User: The target is a putative transcriptional regulator from Actinomycetes, possibly one domain of it: MISAESTVTSAAERRKGHKPHPPARRSWLNFRWTHGERVDVAKLGELERAVMEVLWARAEPATVRAVHEELSDRDLAYTTVMTVLTRLAAKGVVRRKRSGRAWLYAPAATREEYVAELMLEALEMTGDRDSALVRFAQSVTNDEADALRKALERGESP

The starting binder is this nanobody: EVQLVESGGRLVRTGGSLRLSCAASGDTRRINAVGWFRQAPGKEREVVAEIHVGSGIAWHADFVKGRFTISRDNAKNTVYLQMNSLKPEDTAVYYCAAKDSVLARAPYEHWGQGTQVTVSS

Structure prediction before any mutation:
Amino acid sequence: MISAESTVTSAAERRKGHKPHPPARRSWLNFRWTHGERVDVAKLGELERAVMEVLWARAEPATVRAVHEELSDRDLAYTTVMTVLTRLAAKGVVRRKRSGRAWLYAPAATREEYVAELMLEALEMTGDRDSALVRFAQSVTNDEADALRKALERGESP
Amino acid sequence: EVQLVESGGRLVRTGGSLRLSCAASGDTRRINAVGWFRQAPGKEREVVAEIHVGSGIAWHADFVKGRFTISRDNAKNTVYLQMNSLKPEDTAVYYCAAKDSVLARAPYEHWGQGTQVTVSS
């Protein structure tokens, strides 16, 4: 589980006028702010995925009750849904805020942003990123290749 | 290399307003989220707000309670923090930071130098 108050960094860890490294995270329980010790929050379990699909389908934040009602076909306890939402918040996949007497939950990112994150994380699993990218490019459809080409040209601006 | 430059910090009276700017330059395509942080003397740095540059999804810490608003101008590669109803407790060095990930707990990899905000009684 992710440490609740692990801060992003302390002021002593920043270097003025130079950008040496991102802040470090200590362990998977205290992971928060290191690349090499990042919790595998990009992968969702089946129930976590079901909850996120409810949240992504909504135009507005949801209470535990709203999510529970949307998943009524799964015969879940209310507290199970609450636990899953709490876990998703700890992973940084959802954010919550207080609204009156209830907590409202919303995705921290769009589905597409989350999927892009998963793709990049998968690419980090290899020591030879260039080869993995070549194999990926050879497997995409013509439409996907065109979309990628257009996106890369647009993003090449300095 | 990504460079972030904050501006706009100054001395202001309680109840006043300021707008901070964070201009990004260099290889900014990898930037997917920008956050504002602050650090008062002797305290740990804390996140104030975060915005996703692509989607515009924004989040604000509870302690600013609608007084601060993060926004972006993608044409200028600039993110702003509008600060209203300032209190002496808001006195801090404000930093902008950027990260490649849109996940709320992902680390921020790029940092600006900070801009001092001082709110007098």
């Amino acid at each position: 589980m992710i440490s609740a108050e692990s801060t992003v960094t302390s002021a002593a860890e920043r270097r003025k006028g130079h950008k040496p490294h991102p802040p470090a995270r200590r362990s998977w329980l205290n992971f928060r702010w290191t690349h090499g010790e990042r919790v595998d929050v990009a992968k969702l379990g089946e129930l976590e995925r079901a909850v996120m699909e409810v949240l992504w389908a909504r135009a507005e934040p949801a209470t535990v009750r709203a999510v529970h009602e949307e998943l009524s076909d799964r015969d879940l306890a209310y507290t199970t849904v609450m636990t899953v939402l709490t876990r998703l918040a700890a992973k940084g996949v959802v954010r919550r805020k207080r609204s009156g007497r209830a907590w409202l939950y919303a995705p921290a990112a769009t589905r597409e942003e989350y999927v892009a994150e998963l793709m990049l994380e998968a690419l980090e699993m290899t020591g030879d990123r260039d080869s993995a990218l070549v194999r990926f490019a050879q497997s995409v459809t013509n439409d996907e290749a065109d979309a990628l080409r257009k996106a890369l040209e647009r993003g090449e601006s300095p | 290399e990504v460079q972030l430059v904050e501006s706009g910090g100054r001395l202001v009276r309680t109840g006043g307003s300021l707008r901070l700017s964070c201009a990004a330059s260099g290889d900014t395509r990898r930037i997917n989220a920008v956050g504002w942080f602050r650090q008062a003397p002797g305290k740990e740095r804390e996140v104030v707000a975060e915005i996703h540059v692509g989607s515009g999804i924004a989040w604000h810490a509870d302690f600013v309670k609608g007084r601060f608003t993060i926004s972006r101008d993608n044409a200028k590669n600039t993110v702003y923090l509008q600060m209203n109803s300032l209190k002496p407790e808001d006195t801090a060095v404000y930093y902008c930071a950027a990260k490649d990930s849109v996940l709320a707990r992902a680390p921020y990899e790029h940092w600006g130098q900070g801009t001092q905000v001082t709110v007098s009684s």

Where do they meet?

Model: The nanobody's CDR2 loop sits against target Ala109 and Glu113, while its Glu50 forms a salt bridge with target Arg95. CDR3 reaches from target Glu117, on a helix, to the backbone around target Ala90 and Gly92. CDR1 touches target Leu152. Numbering is sequential along each chain, without an antibody scheme. All structures and binding outcomes here are computational estimates, and none has been measured.

User: What happens with R105N and P107I together?

Model: In CDR3, Arg105 lies against target Ala90 and Gly92 and hydrogen-bonds to the Ala90 backbone. Binder Pro107 grazes target Thr34 and His35. Predicted binding is greatly improved, and this variant becomes the current lead. The pose shifts, with Asn105 bonding to the backbones of target Ala90 and Lys91, although binder His52 loses its bond to target Ala108. Ile107 finds no steady partner. A short amide may suit that helix end, but the changes are not separated here.

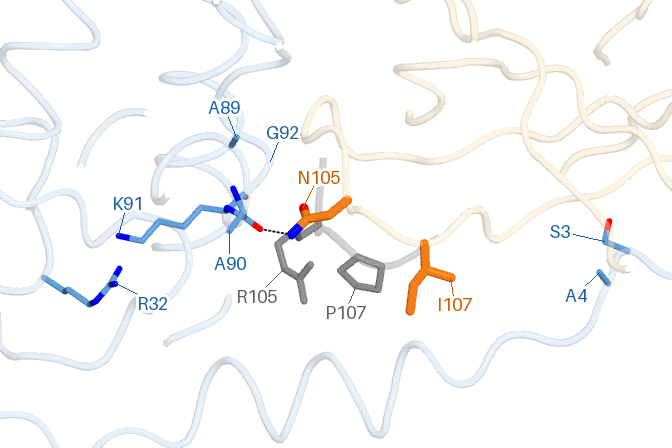
R105N and P107I near target Ala90, Lys91 and Gly92, with old side chains gray, new ones orange and target residues blue. Here and below, any dashes link polar atoms that lie close in one sampled model; a bond that most other predictions lack is treated as absent in the text.

User: How about R29L with E109F?

Model: Arg29, in CDR1, now bonds to the backbone of target Gly155, while Glu109, in CDR3, has no regular contact. The variant ranks far worse. It has no reliable pose, so the cost of replacing two charges with hydrophobic groups cannot be traced to either position.

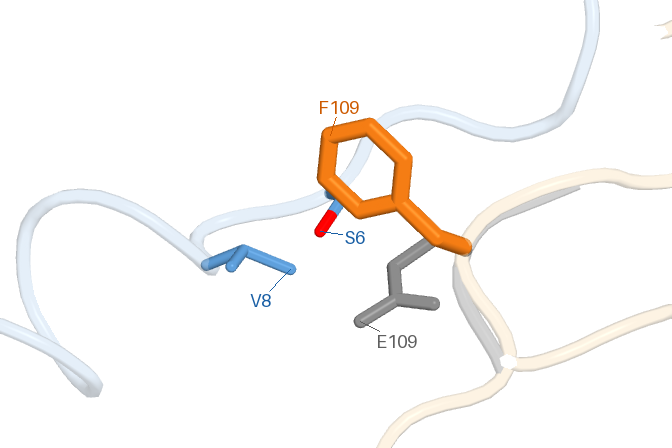
E109F overlaid on the lead's pose, with target Ser6 and Val8.

User: And G26D with A104Y?

Model: Gly26 in CDR1 makes no lasting contact. Ala104 in CDR3 nestles against target Gly92 and Arg95, with a backbone-to-backbone hydrogen bond to that glycine. Predicted binding is sharply reduced, and the placement becomes uncertain. Tyrosine may be too large where the backbones meet, though the new aspartate could also contribute.

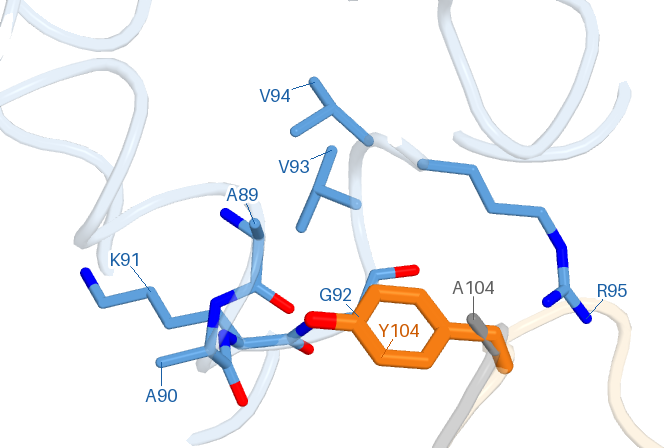
A104Y overlaid on the lead's pose, with target Gly92 and Arg95.

User: What does H52S do alone?

Model: His52 in CDR2 rests on target Ala109 and hydrogen-bonds to target Glu113. Predicted binding is essentially unchanged, and the lead keeps histidine. Ser52 retains the glutamate bond but loses the packing, and in the shifted pose binder Arg29 loses its bond to target Gly155. The histidine ring appears dispensable.

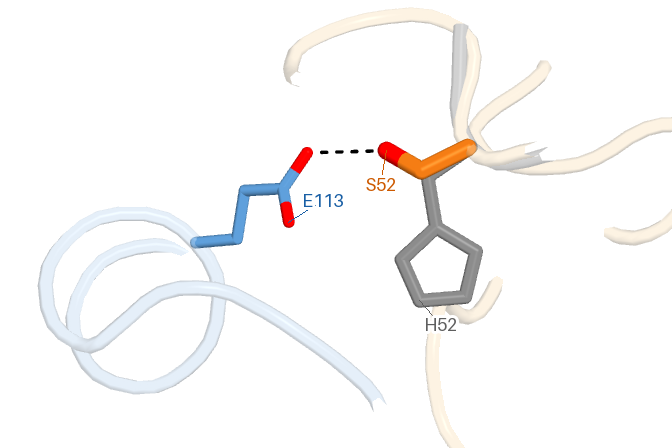
H52S beside target Glu113, with the old binder overlaid on the new pose.

User: What about I57Y plus A104G?

Model: Ile57 in CDR2 leans on target Ala109, and binder Ala104 sits against target Gly92 and Arg95. This pair ranks far worse, with no dependable pose. Glycine removes a packing methyl group and may loosen the loop, but an effect of the tyrosine cannot be excluded.

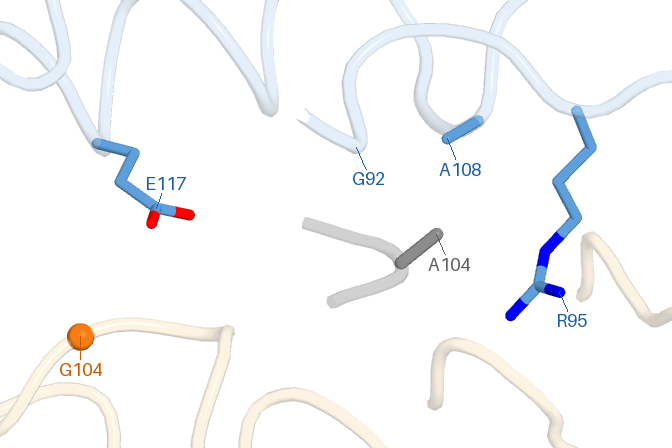
A104G overlaid on the lead's pose, with target Gly92 and Arg95.

User: How does W59Y fare?

Model: Trp59 in CDR2 lies against target Arg95. Predicted binding is reduced. Tyr59 keeps that contact and adds hydrogen bonds to the backbones of target Pro107 and Ala108. As the pose shifts, binder Arg45 meets target Pro22 and binder Arg29 loses its bond to target Gly155. Tryptophan's broader ring may cover the target's arginine better, and new hydrogen bonds need not pay off when they replace bonds to water.

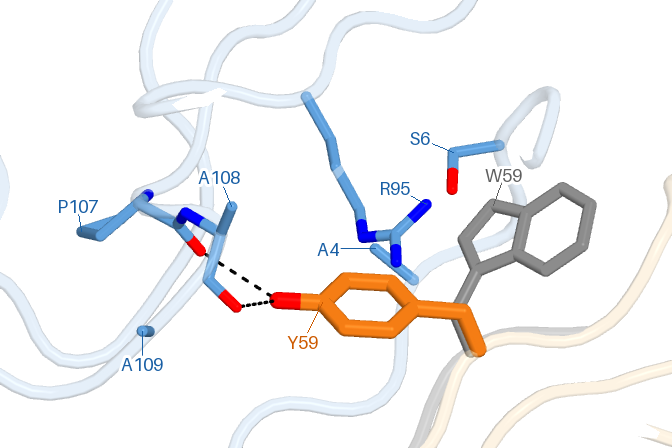
W59Y in the new pose, with target Arg95, Pro107 and Ala108.

User: What is the effect of S101A?

Model: Ser101 in CDR3 hydrogen-bonds to target Glu117. Predicted binding is greatly reduced, and the nanobody can no longer be placed with confidence. The change removes only a hydroxyl group, which suggests that its bond to the glutamate is an important anchor for the loop.

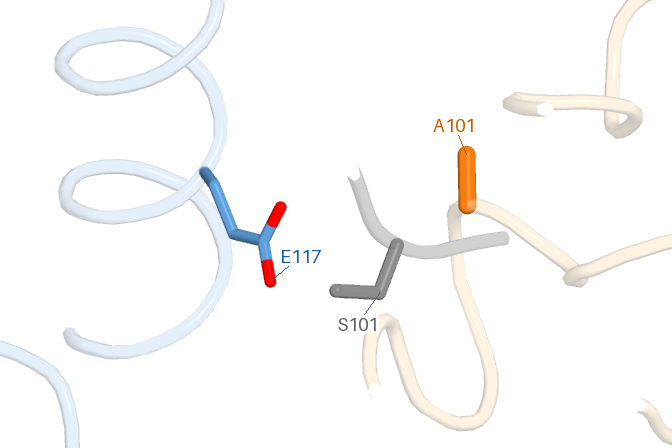
S101A overlaid on the lead's pose, with target Glu117.

User: What comes of R29S with I57F?

Model: Binder Arg29 bonds to target Gly155, and binder Ile57 touches target Ala109. The variant ranks about level with the current lead and is not carried forward. Phe57 spreads across target Ala108, Ala109 and Thr110, while Ser29 has no steady contact. The shifted pose adds packing on target Lys97 and Glu117 but costs binder Ser55 its backbone bond to target Glu113. Gains and losses may cancel.

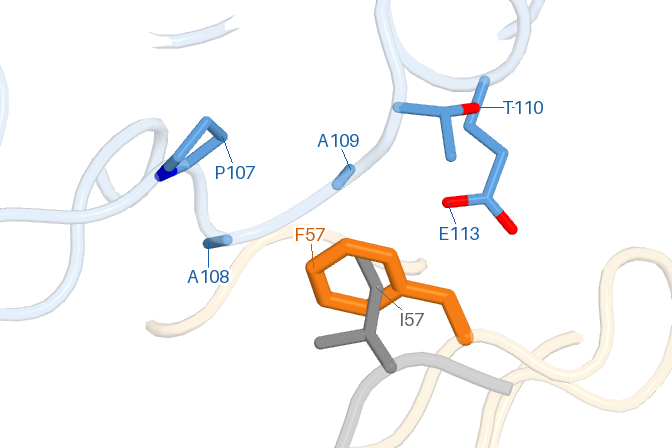
I57F with target Ala108, Ala109, Thr110 and Glu113.

User: And H52L together with I57L?

Model: Both CDR2 residues rest on target Ala109, and His52 also bonds to target Glu113. Predicted binding is improved, so both leucines join the current lead. The pose shifts and each leucine contacts Ala109, with no hydrogen bond left at position 52. Aliphatic side chains may fit well around the alanine's methyl group, though neither change can be credited alone.

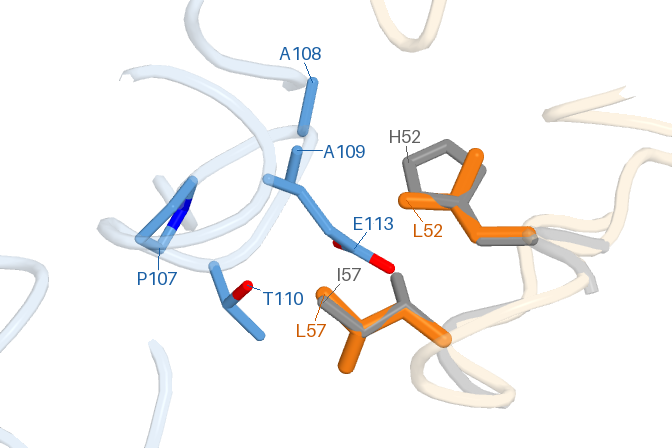
H52L and I57L in the new pose, with target Ala108, Ala109 and Glu113.

User: What about L57R with L103F?

Model: Binder Leu57 touches target Ala109, and Leu103 in CDR3 lies on target Gly92 and Val93. The variant ranks worse. Arg57 still reaches Ala109 in the shifted pose, but Phe103 now faces target Ala42, Tyr114 and Glu117. The ring may not fit the leucine's niche, or a charge may be unwelcome beside Ala109.

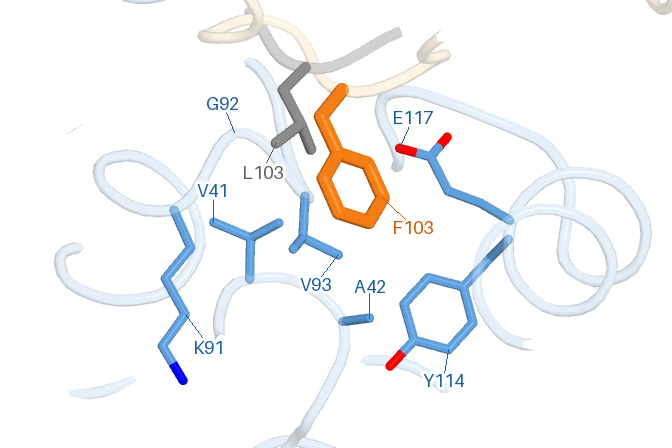
L103F with target Ala42, Gly92, Val93, Tyr114 and Glu117.

User: How do R29L and L103D do?

Model: In this lead, binder Arg29 leans on target Gly155, and binder Leu103 covers target Gly92 and Val93. Predicted binding is strongly reduced, with no trustworthy pose. Burying a carboxylate on a nonpolar patch would probably be costly, but R29L appears in an earlier low-ranking pair too and may share the blame.

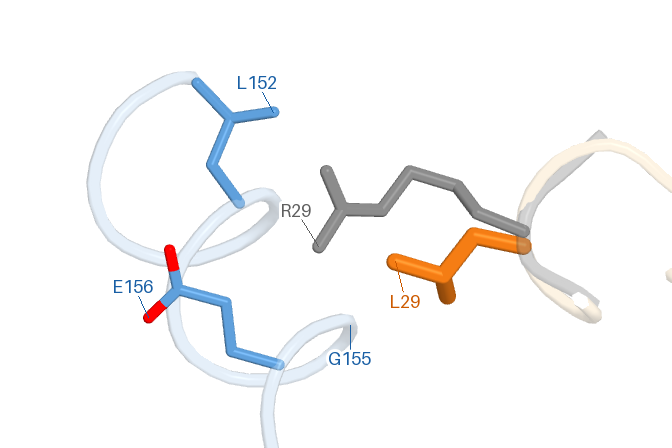
R29L overlaid on the lead's pose, with target Leu152, Gly155 and Glu156.

User: What happens with A106W and E109W?

Model: Neither CDR3 residue has a regular partner on the target. The variant ranks far worse and has no settled placement, so contacts do not explain the result. Two bulky rings might distort the loop.

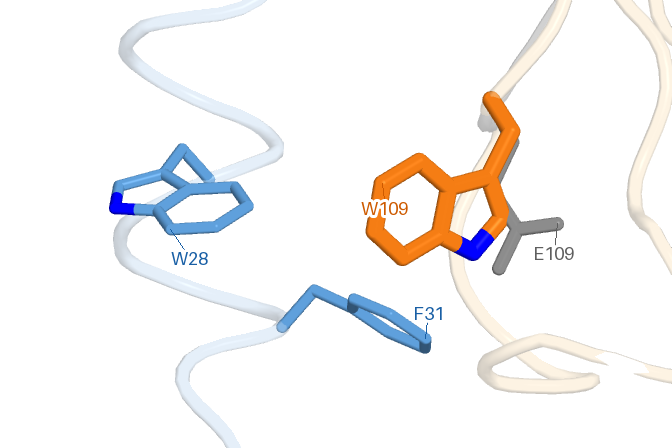
E109W overlaid on the lead's pose, with target Trp28 and Phe31.

User: And S55I with V102Y?

Model: Ser55 in CDR2 bonds to target Glu113 through both backbone and side chain. Val102 in CDR3 sits against target Ala109 and Glu113, and its backbone bonds to target Glu117. Predicted binding is much reduced, and the pose is uncertain. Isoleucine lacks the hydroxyl, and tyrosine may crowd the valine's space; either could disturb the bonds to the glutamates.

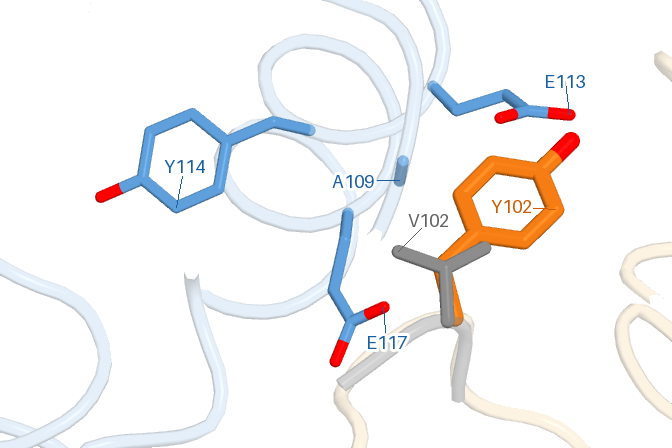
V102Y overlaid on the lead's pose, with target Ala109, Glu113 and Glu117.

User: What does I107P do?

Model: It returns the starting residue to a position where binder Ile107 has no lasting contact. The variant ranks better and becomes the current lead. Binder Pro107 only brushes target Trp33, Thr34, Glu37 and Val39, but the pose shifts so that framework Phe37 meets target Phe31, and framework Val47 meets target Leu29 and Phe31. Proline may hold CDR3 in a shape that lets this target loop reach the framework. This also suggests that R105N drives the first variant's gain.

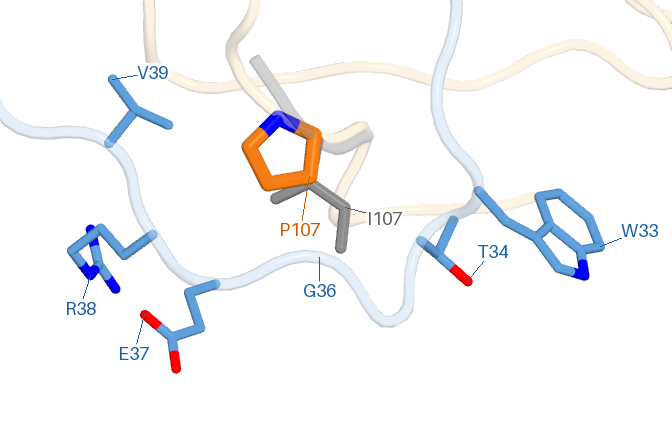
I107P in the new pose, with target Trp33, Thr34, Glu37 and Val39.

User: How about R29N with N105L?

Model: Binder Arg29 now just skims target Leu152, Gly155 and Glu156. Binder Asn105 contacts target Val39 and Gly92 and bonds to the Ala90 backbone. Predicted binding is greatly reduced, with no reliable pose. Leucine is similar in size to asparagine but cannot make that bond, a plausible cause, although R29N is not ruled out.

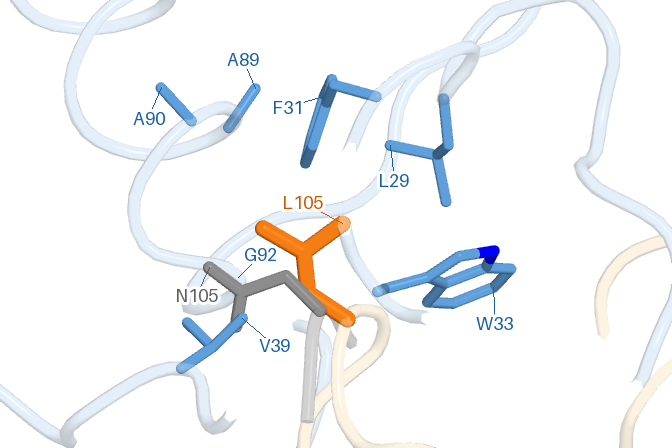
N105L with target Val39, Ala90 and Gly92.

User: What about Y108F?

Model: Tyr108 in CDR3 rests against target Phe31. Predicted binding is about the same, and the lead keeps tyrosine. Phe108 has no consistent contact, so neither the hydroxyl nor this particular packing seems essential.

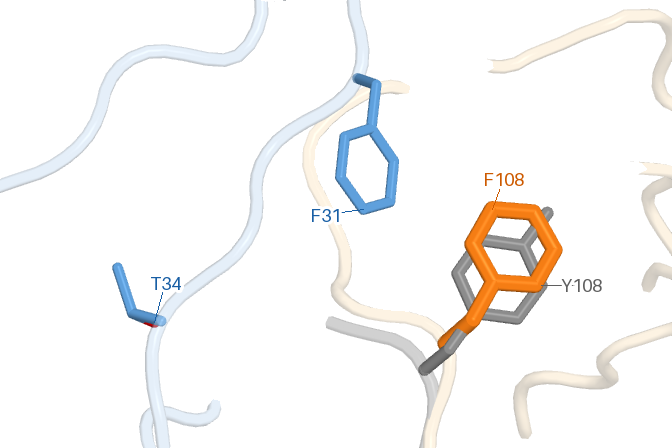
Y108F with target Phe31 and Thr34.

User: And L52P plus L103S?

Model: Binder Leu52 lies on target Ala109, and binder Leu103 on target Val41, Gly92 and Val93. The variant ranks far worse. It adopts a different pose, where Pro52 grazes target Ala108 and Ser103 bonds to the backbone of target Lys91. Losing two hydrophobic contacts probably outweighs that bond, and proline may also strain CDR2.

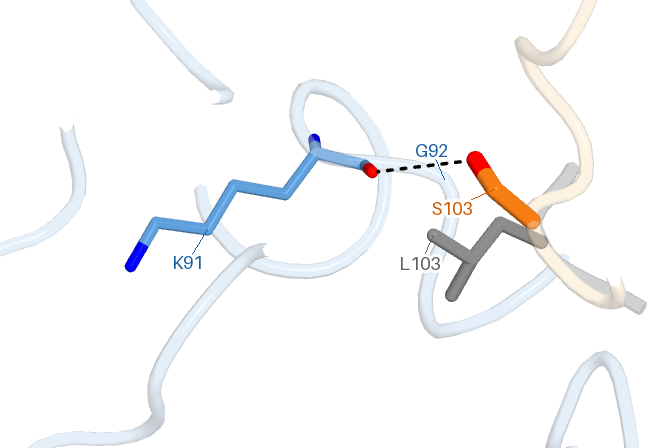
L103S in the new pose, with target Lys91 and Gly92.

User: What comes of A106V with P107W?

Model: Binder Ala106 lightly touches target Val39, and binder Pro107 brushes target Trp33, Thr34, Glu37 and Val39. Predicted binding is reduced. In the shifted pose, Val106 grazes target Asn30 and Trp107 lies on target Pro22 and Pro23, while framework Phe37 and Val47 lose their hold on the target's Leu29 and Phe31 patch. That fits a shaping role for proline, though the valine may contribute.

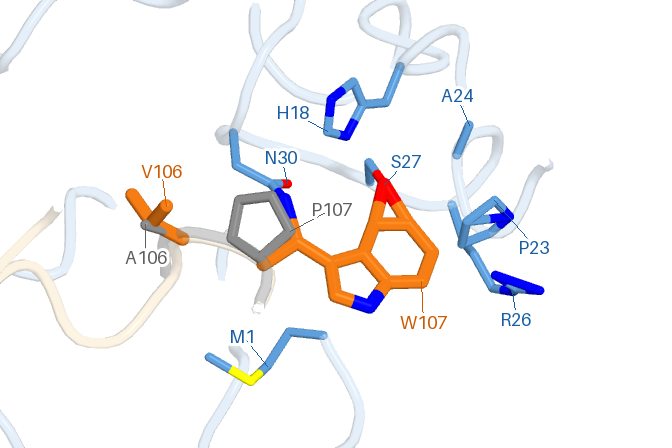
P107W and A106V in the new pose, with target Pro23, Ser27 and Asn30.

User: Which design ranks best overall?

Model: It is the lead after I107P, which differs from the start by H52L, I57L and R105N. It ranks far better than the start, and its interface is confidently predicted: EVQLVESGGRLVRTGGSLRLSCAASGDTRRINAVGWFRQAPGKEREVVAEILVGSGLAWHADFVKGRFTISRDNAKNTVYLQMNSLKPEDTAVYYCAAKDSVLANAPYEHWGQGTQVTVSS

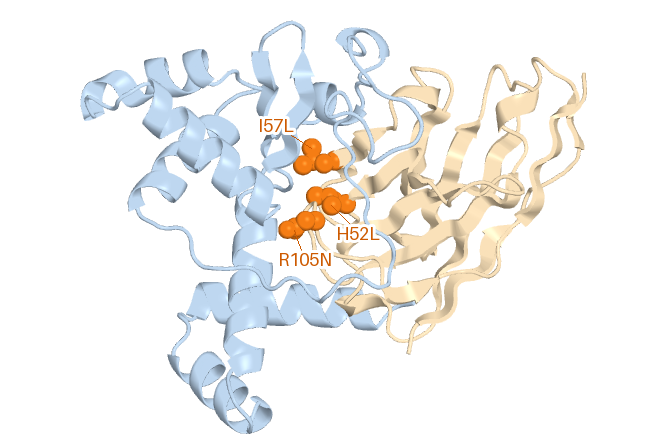
The whole final complex, with the target pale blue, the binder pale orange and the side chains changed by H52L, I57L and R105N as orange spheres.

User: So what does this target want from a binder?

Model: The predictions favor small hydrogen-bond donors facing its acidic helix: binder Ser101 for target Glu117 and, with less direct support, binder Ser55 for target Glu113. In CDR3 they favor compact nonpolar Val102, Leu103 and Ala104, the last pairing its backbone with target Gly92, followed by the amide of Asn105 for target Ala90. Leucines at binder positions 52 and 57 cover target Ala109, while binder Trp59 and Glu50 hold target Arg95. Proline at binder position 107 seems to help the framework engage target Leu29 and Phe31.

The predictions argue against removing the Ser101 hydroxyl or trading Trp59 for tyrosine. Paired changes also caution against large rings at binder positions 102 to 104, polar groups at 103, glycine at 104, leucine at 105, and added bulk at 106, 107 or 109.